Antibody substitutions against a helix-turn-helix regulator

The target, a helix-turn-helix transcriptional regulator from a Candidatus Fermentithermobacillaceae bacterium: MNRFSPSRLRTALQKSGMNQAELAGKMGVSRAALSRILRGLRSPNSRFIAALKRGFPNLPMEYFFEIRPPKEERPGRK

The starting antibody Fv: VH: EVQLVESGGGLVQPGGSLRLSCAASEFTISSYEMSWVRQAPGKGLEWVSVIFKNGFPLYADSVKGRFTISRDSSKNTLYLQMNSLRAEDTAVYYCARDTLSNVFDYWGQGTLVTVSS VL: DIQMTQPPSPLFASVGDRVTITCRASQSIYTSLAWYQQKPGKAPKLLIYKANNLHSGVPSRFSGSGSETEFTLTISSLQPDDFATYYCQQQNFFYWTFGQGTKVEIK

This is the structural model for those sequences.
Amino acid sequence: MNRFSPSRLRTALQKSGMNQAELAGKMGVSRAALSRILRGLRSPNSRFIAALKRGFPNLPMEYFFEIRPPKEERPGRK
Amino acid sequence: EVQLVESGGGLVQPGGSLRLSCAASEFTISSYEMSWVRQAPGKGLEWVSVIFKNGFPLYADSVKGRFTISRDSSKNTLYLQMNSLRAEDTAVYYCARDTLSNVFDYWGQGTLVTVSS
Amino acid sequence: DIQMTQPPSPLFASVGDRVTITCRASQSIYTSLAWYQQKPGKAPKLLIYKANNLHSGVPSRFSGSGSETEFTLTISSLQPDDFATYYCQQQNFFYWTFGQGTKVEIK
């Protein structure tokens, strides 16, 4: 569990029904920073990661991070 | 047509275990978020658990630590392992396909779990 | 947690009536609300998603409206097939919650 996933953040945003401006406001981050992180153009810093709890208080922080799988990992391993 | 078929329900004593299965057809189960939703007799709907496309599970507080959601892509089947069962877990258990919009567009027929001495 | 409240059940109506069922969220869910119909012994069926979008195959007499915290499901002219229980469900956060249901019964 080591890499922040923009894809998981995009999924959470879409499922929340918020637009980017609303999420940025709820998190207390700039809309520009949120947009770049959502697009994968910028890595989040520790303040941004901490702000995710304000944006999504019901999600455990682990949701936003992918375990980097071995190349041999297959669907259905769980 | 998309179909979801639950099985594995039955009568079990408090503290016992059951594993529910949900066989999916006409879609690939790992391409969707999949949920378990339960309904106690004569009561409303209660969400139980979801497994996201990426394999991450979430649980309702009432079942956290006791239930485990999983899937087997080779069998196109969703599972719910239920341990330490309590009388309040008595319900019809539905599996449901979740769209990205958090709506359940297809439901199985349900399987009844009765937890009783 | 976001609680979903539906008015007391049952709601009595006659064939041909305009029926309105309300649902309230304890905090804003924007337009992220779904409606389901359930008949005894059957699984729920999706009617409406994102407050006002009719799901495929649902008769046009069903409609949804509302945003933020107040939502309605309307059946413009009640048919015999519409006597059922109706649940609202919030789509906004990952701990899915349903209203307690509103049963529509014959008057």

Binder residues carry H: for the heavy chain or L: for the light chain, and target residues have no prefix. Numbering runs sequentially along each chain. All structures and binding outcomes were computed, and none was checked by experiment.

The site joined a helix running through R8, A12, K15 and S16 to a loop containing F56, N58, L59 and P60, with helical E62 and Y63 just beyond. At the start, H:E33 and H:D98 formed salt bridges with K15, and the H:T99 backbone hydrogen-bonded to it. CDR-H2 lay against R8 and the stretch from P60 to Y63, while CDR-L3 reached A12, K15, F56, N58 and L59.

1. Per the model, H:L100→I/H:N102→S moved binding upward from the starting design. In CDR-H3, the isoleucine kept the leucine's packing on Q14 but not on K15. The serine still packed on K15 and bonded to its backbone, giving up the asparagine's other hydrogen bond there. These losses did not explain the gain, but the pair became the running best.

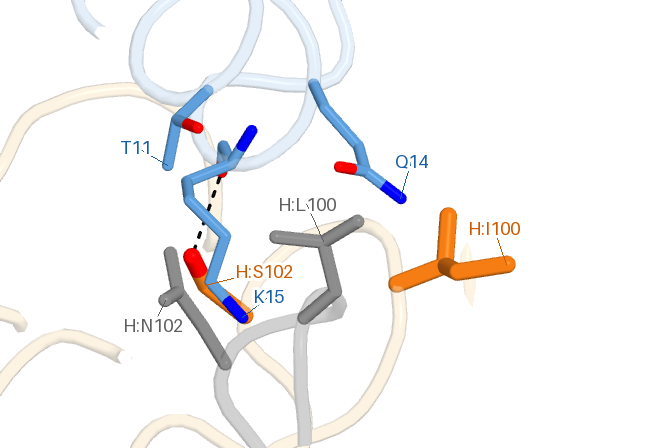
H:L100→I and H:N102→S beside T11, Q14 and K15, with old side chains gray, new ones orange and target residues blue. Throughout, dashed lines are the polar contacts of just the one model drawn; the text goes by what most predictions agree on, which may be fewer bonds.

2. L:T31→K/L:N92→S/L:W96→Y probably left the binder holding less tightly, by the prediction. In CDR-L3, L:S92 bonded to the S16 backbone, where asparagine had only grazed S16 and M18. L:Y96 newly brushed K15, and L:31 made no lasting contact either way. An added hydrogen bond did not guarantee improvement, and the source of the loss was unclear.

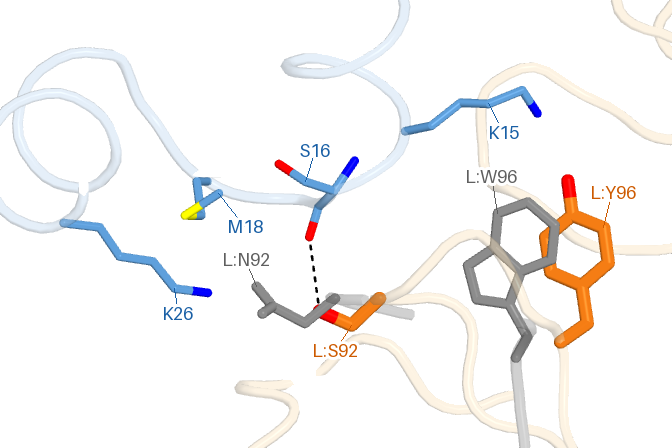
L:N92→S and L:W96→Y near K15, S16, M18 and K26.

3. H:I51→L/L:F93→G gave a binder predicted to bind more weakly than the running best, with no reliable placement on the target. H:I51 had made no stable contact, and L:F93 had only skimmed K26 and N58. Glycine may have loosened CDR-L3, or leucine may have disturbed the support for CDR-H2.

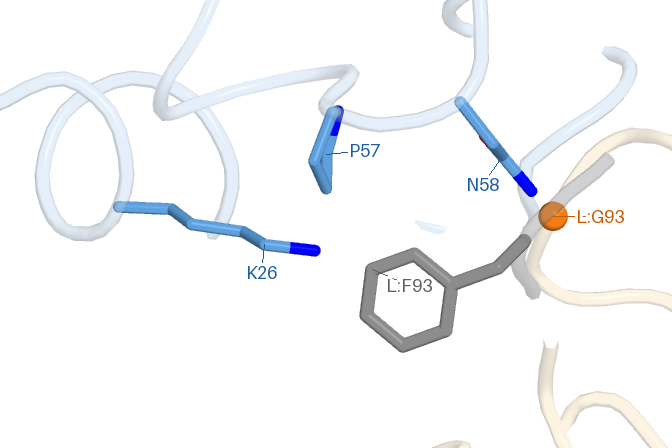
L:F93→G near K26, P57 and N58.

4. Modelled binding after H:S102→N/L:F94→L fell far below the running best, and the docking became uncertain. L:F94 had packed on A12, K15, F56 and L59, spanning helix and loop, a space leucine might fill poorly. Since asparagine at H:102 had docked in the starting design, suspicion fell mainly on losing the ring.

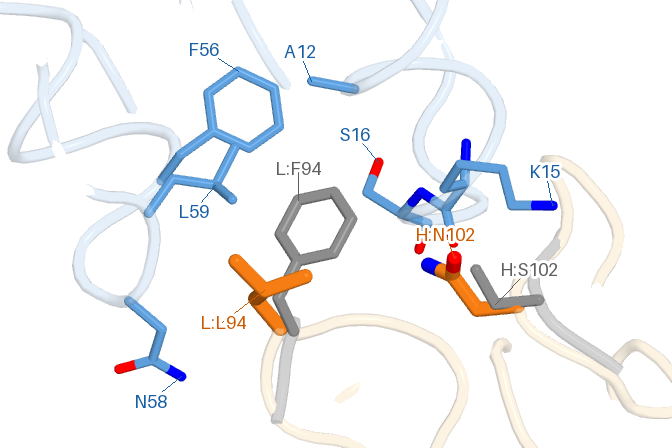
L:F94→L and H:S102→N laid onto the earlier pose, with A12, K15, F56 and L59.

5. H:S101→K/H:S102→R/L:N92→S was expected to leave the binder holding much less tightly. No dependable complex emerged. H:S101 had lightly touched Q14, K15 and G17, and H:S102 had bonded to the K15 backbone. Long, positive side chains plausibly crowded this spot and repelled the lysine.

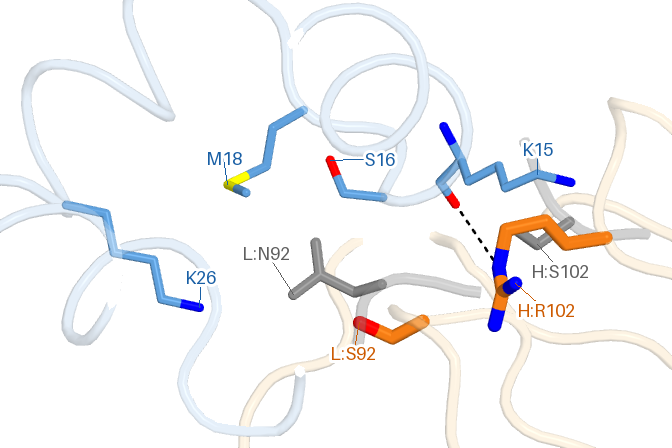
H:S102→R and L:N92→S near K15, S16 and M18.

6. With H:I51→K/L:Q91→Y/L:F94→Y, the binder was predicted to bind far more weakly than the running best, and its position was unresolved. Tyrosine at L:94 added a hydroxyl to a ring in largely nonpolar surroundings. Tyrosine at L:91 added bulk where glutamine had grazed K15, S16 and G17. Either could have hurt, as could the new charge at H:51.

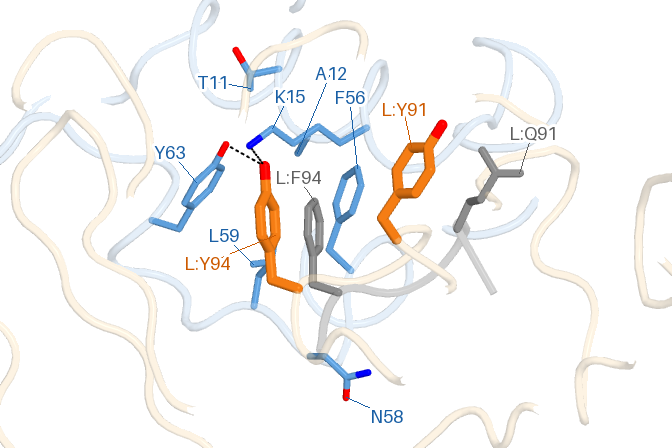
L:F94→Y and L:Q91→Y with A12, K15, F56 and L59.

7. Per the model, H:S101→L/H:S102→Q/L:Q91→H sent binding sharply downward, leaving no trustworthy pose. All three positions had bordered K15, and both serines gave way to larger residues. This suggested limited room around the lysine even for side chains without a fixed positive charge.

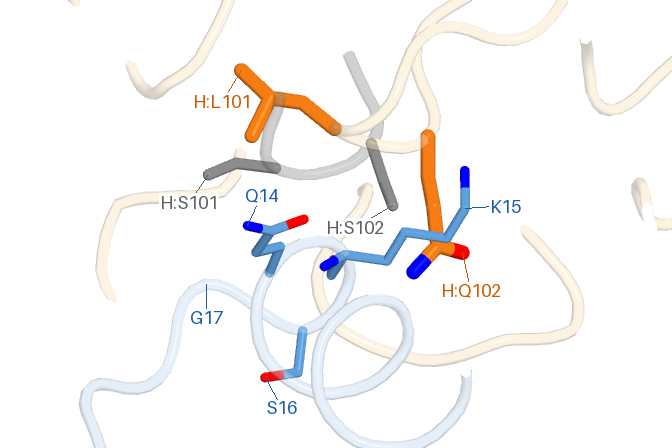
H:S101→L and H:S102→Q beside Q14, K15, S16 and G17.

8. H:I51→D/H:S101→V/L:F94→W probably loosened binding, according to the computation. The tryptophan bonded to the N58 backbone and packed on N58, L59 and P60, but abandoned the phenylalanine's contacts with A12, K15 and F56. H:V101 only brushed Q14, and H:D51 made no lasting contact. Losing the span between helix and loop was one plausible cost.

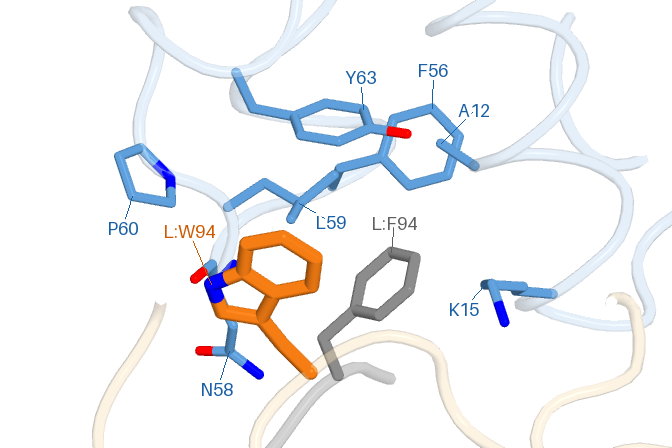
L:F94→W among A12, K15, F56, N58, L59 and P60.

9. H:I51→S/H:L58→D yielded a binder predicted to bind much more weakly than the running best, without a credible docked arrangement. In CDR-H2, H:L58 had packed on L59 and P60, a nonpolar patch ill suited to a carboxylate. However, H:I51 had again been replaced, so the blame could not be divided.

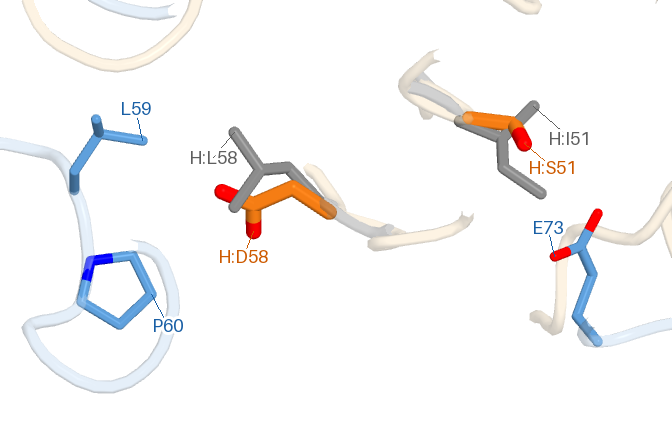
H:L58→D and H:I51→S laid onto the earlier pose, near L59 and P60.

10. Computed binding after H:N54→V/H:F56→Y moved downward, and the placement was unreliable. H:N54 had grazed R8 and Y63, while H:F56 had packed on P60, E62 and Y63. Valine removed a polar amide and tyrosine lengthened the ring, but which mattered remained open.

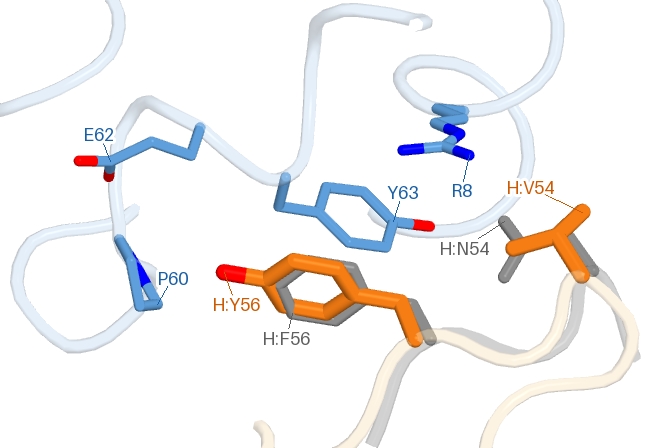
H:F56→Y and H:N54→V near R8, P60, E62 and Y63.

11. H:T28→Q/H:F56→V/L:S32→I was expected to leave the binder holding more tightly. The pose shifted, with valine still covering P60, E62 and Y63. In CDR-L1, L:I32 packed on G17, which serine had only brushed, while H:28 stayed out of contact. H:N54 gained a bond to the Y63 backbone, H:F52 reached L59 and H:I100 reached K15, though H:L58 left P60. The smaller H:56 may have let CDR-H2 settle closer. All three substitutions were carried forward.

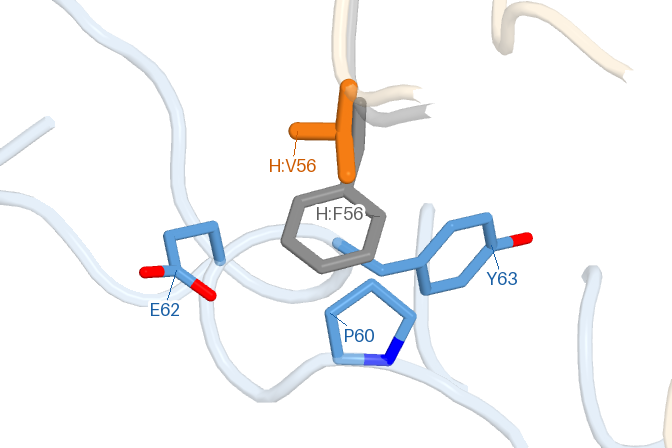
H:F56→V with P60, E62 and Y63, the old binder laid onto the new pose.

12. With H:F52→L/H:N54→D, the binder was predicted to bind far more weakly than the running best and could not be placed with confidence. Leucine removed the ring that had packed on L59 and Y63. Aspartate, unlike asparagine, could not donate a side-chain hydrogen bond to a backbone carbonyl, which may have cost the link to Y63.

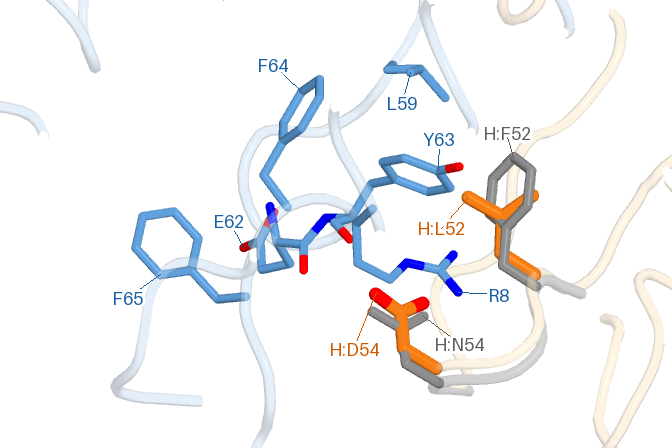
H:N54→D and H:F52→L laid onto the earlier pose, with R8, L59 and Y63.

13. Per the model, binding after H:N54→D/H:V56→F dropped steeply. The aspartate formed a salt bridge with R8, but lost the Y63 backbone bond and sat near the like-charged E66. The phenylalanine packed on R8, E62 and Y63, leaving P60 to H:L58. Packing by H:F52 on L59, H:I100 on K15 and L:Y30 on G17 also disappeared. The salt bridge apparently could not offset this rearrangement.

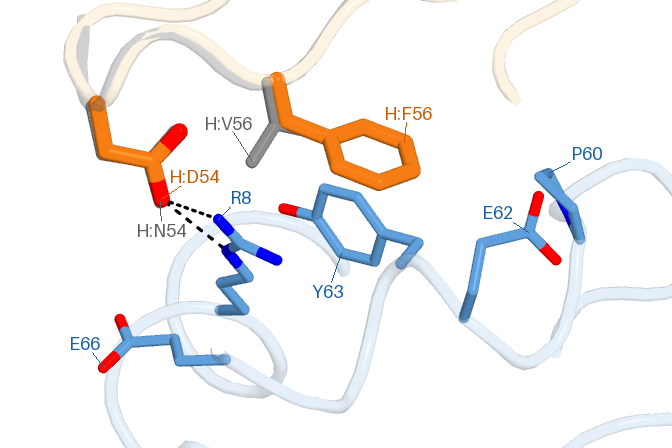
H:V56→F and H:N54→D with R8, E62, Y63 and E66, the old binder laid onto the new pose.

14. L:I29→V/L:F93→N probably tightened binding, by the prediction. The phenylalanine had by now been packing on S16, M18 and K26. Asparagine packed on P57 and N58 instead, keeping the backbone hydrogen bond to N58. L:I32 gained packing on S16, and L:29 stayed off the target. A ring thus appeared unnecessary at L:93, and both substitutions entered the running best.

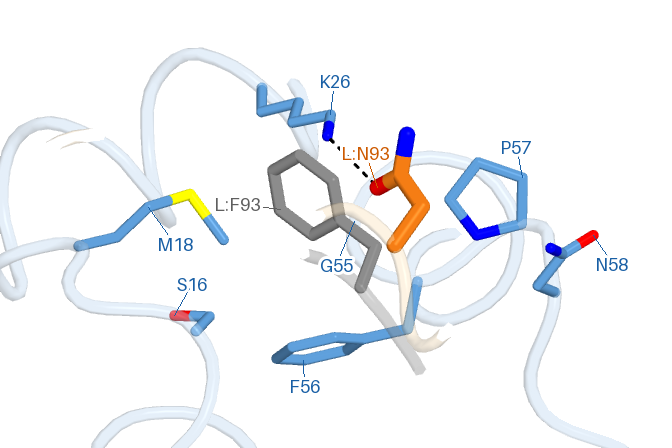
L:F93→N among S16, M18, K26, P57 and N58.

15. H:N54→F/L:Y30→D/L:I32→L produced a binder predicted to bind much more weakly than the running best, with no settled pose. Phenylalanine removed the amide beside Y63. Aspartate replaced a ring that had packed on G17, M18 and E22, potentially repelling that glutamate. Leucine reshaped the side chain facing S16 and G17. Any of these could have contributed.

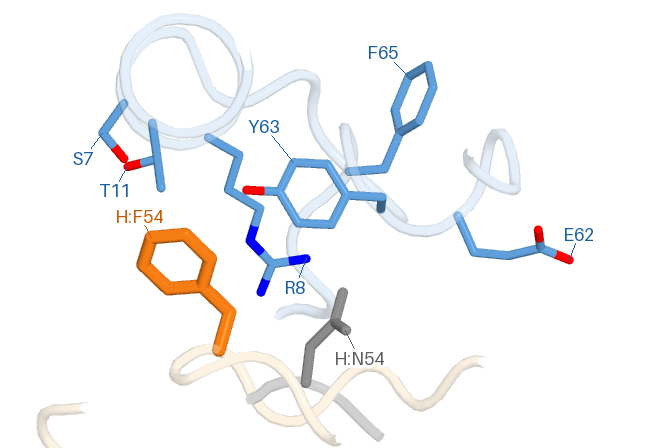
H:N54→F near R8, E62, Y63 and F65.

16. Modelled binding after H:K53→E/L:I32→S/L:N92→S moved upward. H:E53 formed a salt bridge with R8, where lysine had made no stable contact. L:S32 traded packing for a bond to the K15 backbone, and the previously disengaged L:92 bonded to the S16 backbone. H:N54 and L:K50 gained backbone partners in F65 and Q14. Against this, H:S102 and L:Q91 lost bonds to the K15 backbone, L:N93 left P57, and framework L:E68 approached the like-charged E22. Charge pairing and the new hydrogen bonds plausibly outweighed these costs, and all three substitutions were kept.

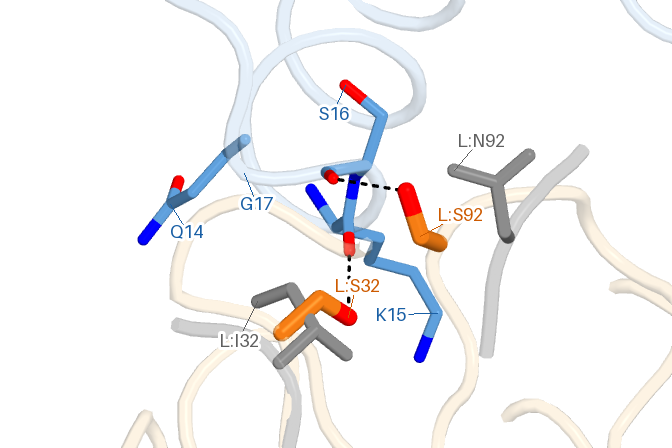
L:I32→S and L:N92→S along Q14, K15, S16 and G17.

17. L:S92→T/L:Y95→L was expected to leave the binder holding about as tightly. Threonine preserved the bond to the S16 backbone and added packing, while leucine packed on N58 as tyrosine had. L:K50 lost its bond to Q14. Both positions seemed to tolerate these replacements, and the running best stood.

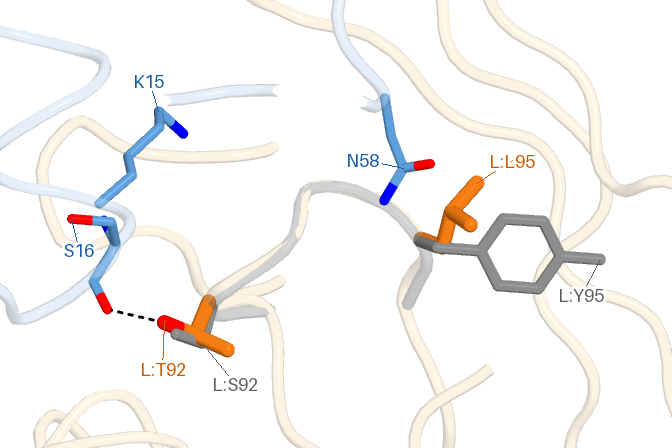
L:S92→T and L:Y95→L with K15, S16 and N58.

18. With H:I100→A/L:Q91→L/L:Y95→F, the binder was predicted to bind about as strongly as the running best. Alanine gave up packing on Q14 and merely brushed T11, Q14 and K15. L:L91 grazed K15 as glutamine had, L:F95 retained N58, and L:K50 again lost Q14. Neither bulk at H:100 nor the L:95 hydroxyl appeared essential. The substitutions were not kept.

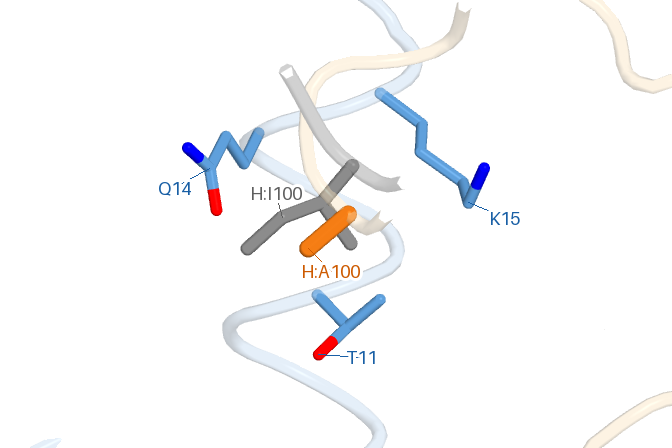
H:I100→A near T11, Q14 and K15.

The best design overall came from trial 16 and was predicted to bind far better than the start, with a confidently modelled interface. It carried H:T28→Q/H:K53→E/H:F56→V/H:L100→I/H:N102→S and L:I29→V/L:N92→S/L:F93→N, with L:32 back at serine.

Its sequence: VH: EVQLVESGGGLVQPGGSLRLSCAASEFQISSYEMSWVRQAPGKGLEWVSVIFENGVPLYADSVKGRFTISRDSSKNTLYLQMNSLRAEDTAVYYCARDTISSVFDYWGQGTLVTVSS VL: DIQMTQPPSPLFASVGDRVTITCRASQSVYTSLAWYQQKPGKAPKLLIYKANNLHSGVPSRFSGSGSETEFTLTISSLQPDDFATYYCQQQSNFYWTFGQGTKVEIK

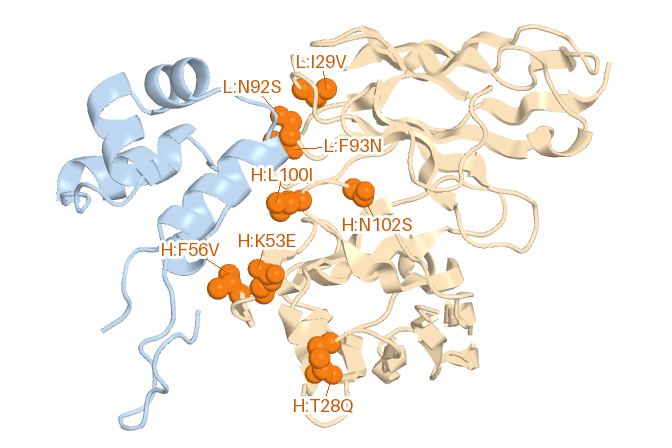
The final complex, with the target pale blue, the binder pale orange and side chains that differ from the start as orange spheres.

Because substitutions always came in groups, the preferences at single positions remained inferences. The predictions favored a binder centered on K15, with acidic H:E33 and H:D98 meeting its charge and small hydroxyl side chains at L:32 and L:92 bonding to the K15 and S16 backbone. They favored phenylalanine at L:94 between helix and loop, and L:Y30 over G17, M18 and E22. In CDR-H2, they favored a ring at H:52 against L59 and Y63, an acid at H:53 for R8, asparagine at H:54 for the Y63 and F65 backbone, and compact valine at H:56. Asparagine suited L:93, while L:95 and H:100 allowed some variety.

The predictions disfavored designs with bulky or positive residues at H:101 and H:102, rings at L:91, or aspartate at H:54, H:58 or L:30. Every design that replaced L:F94, H:N54 or H:I51 also fared worse, although H:I51 made no steady contact with the target.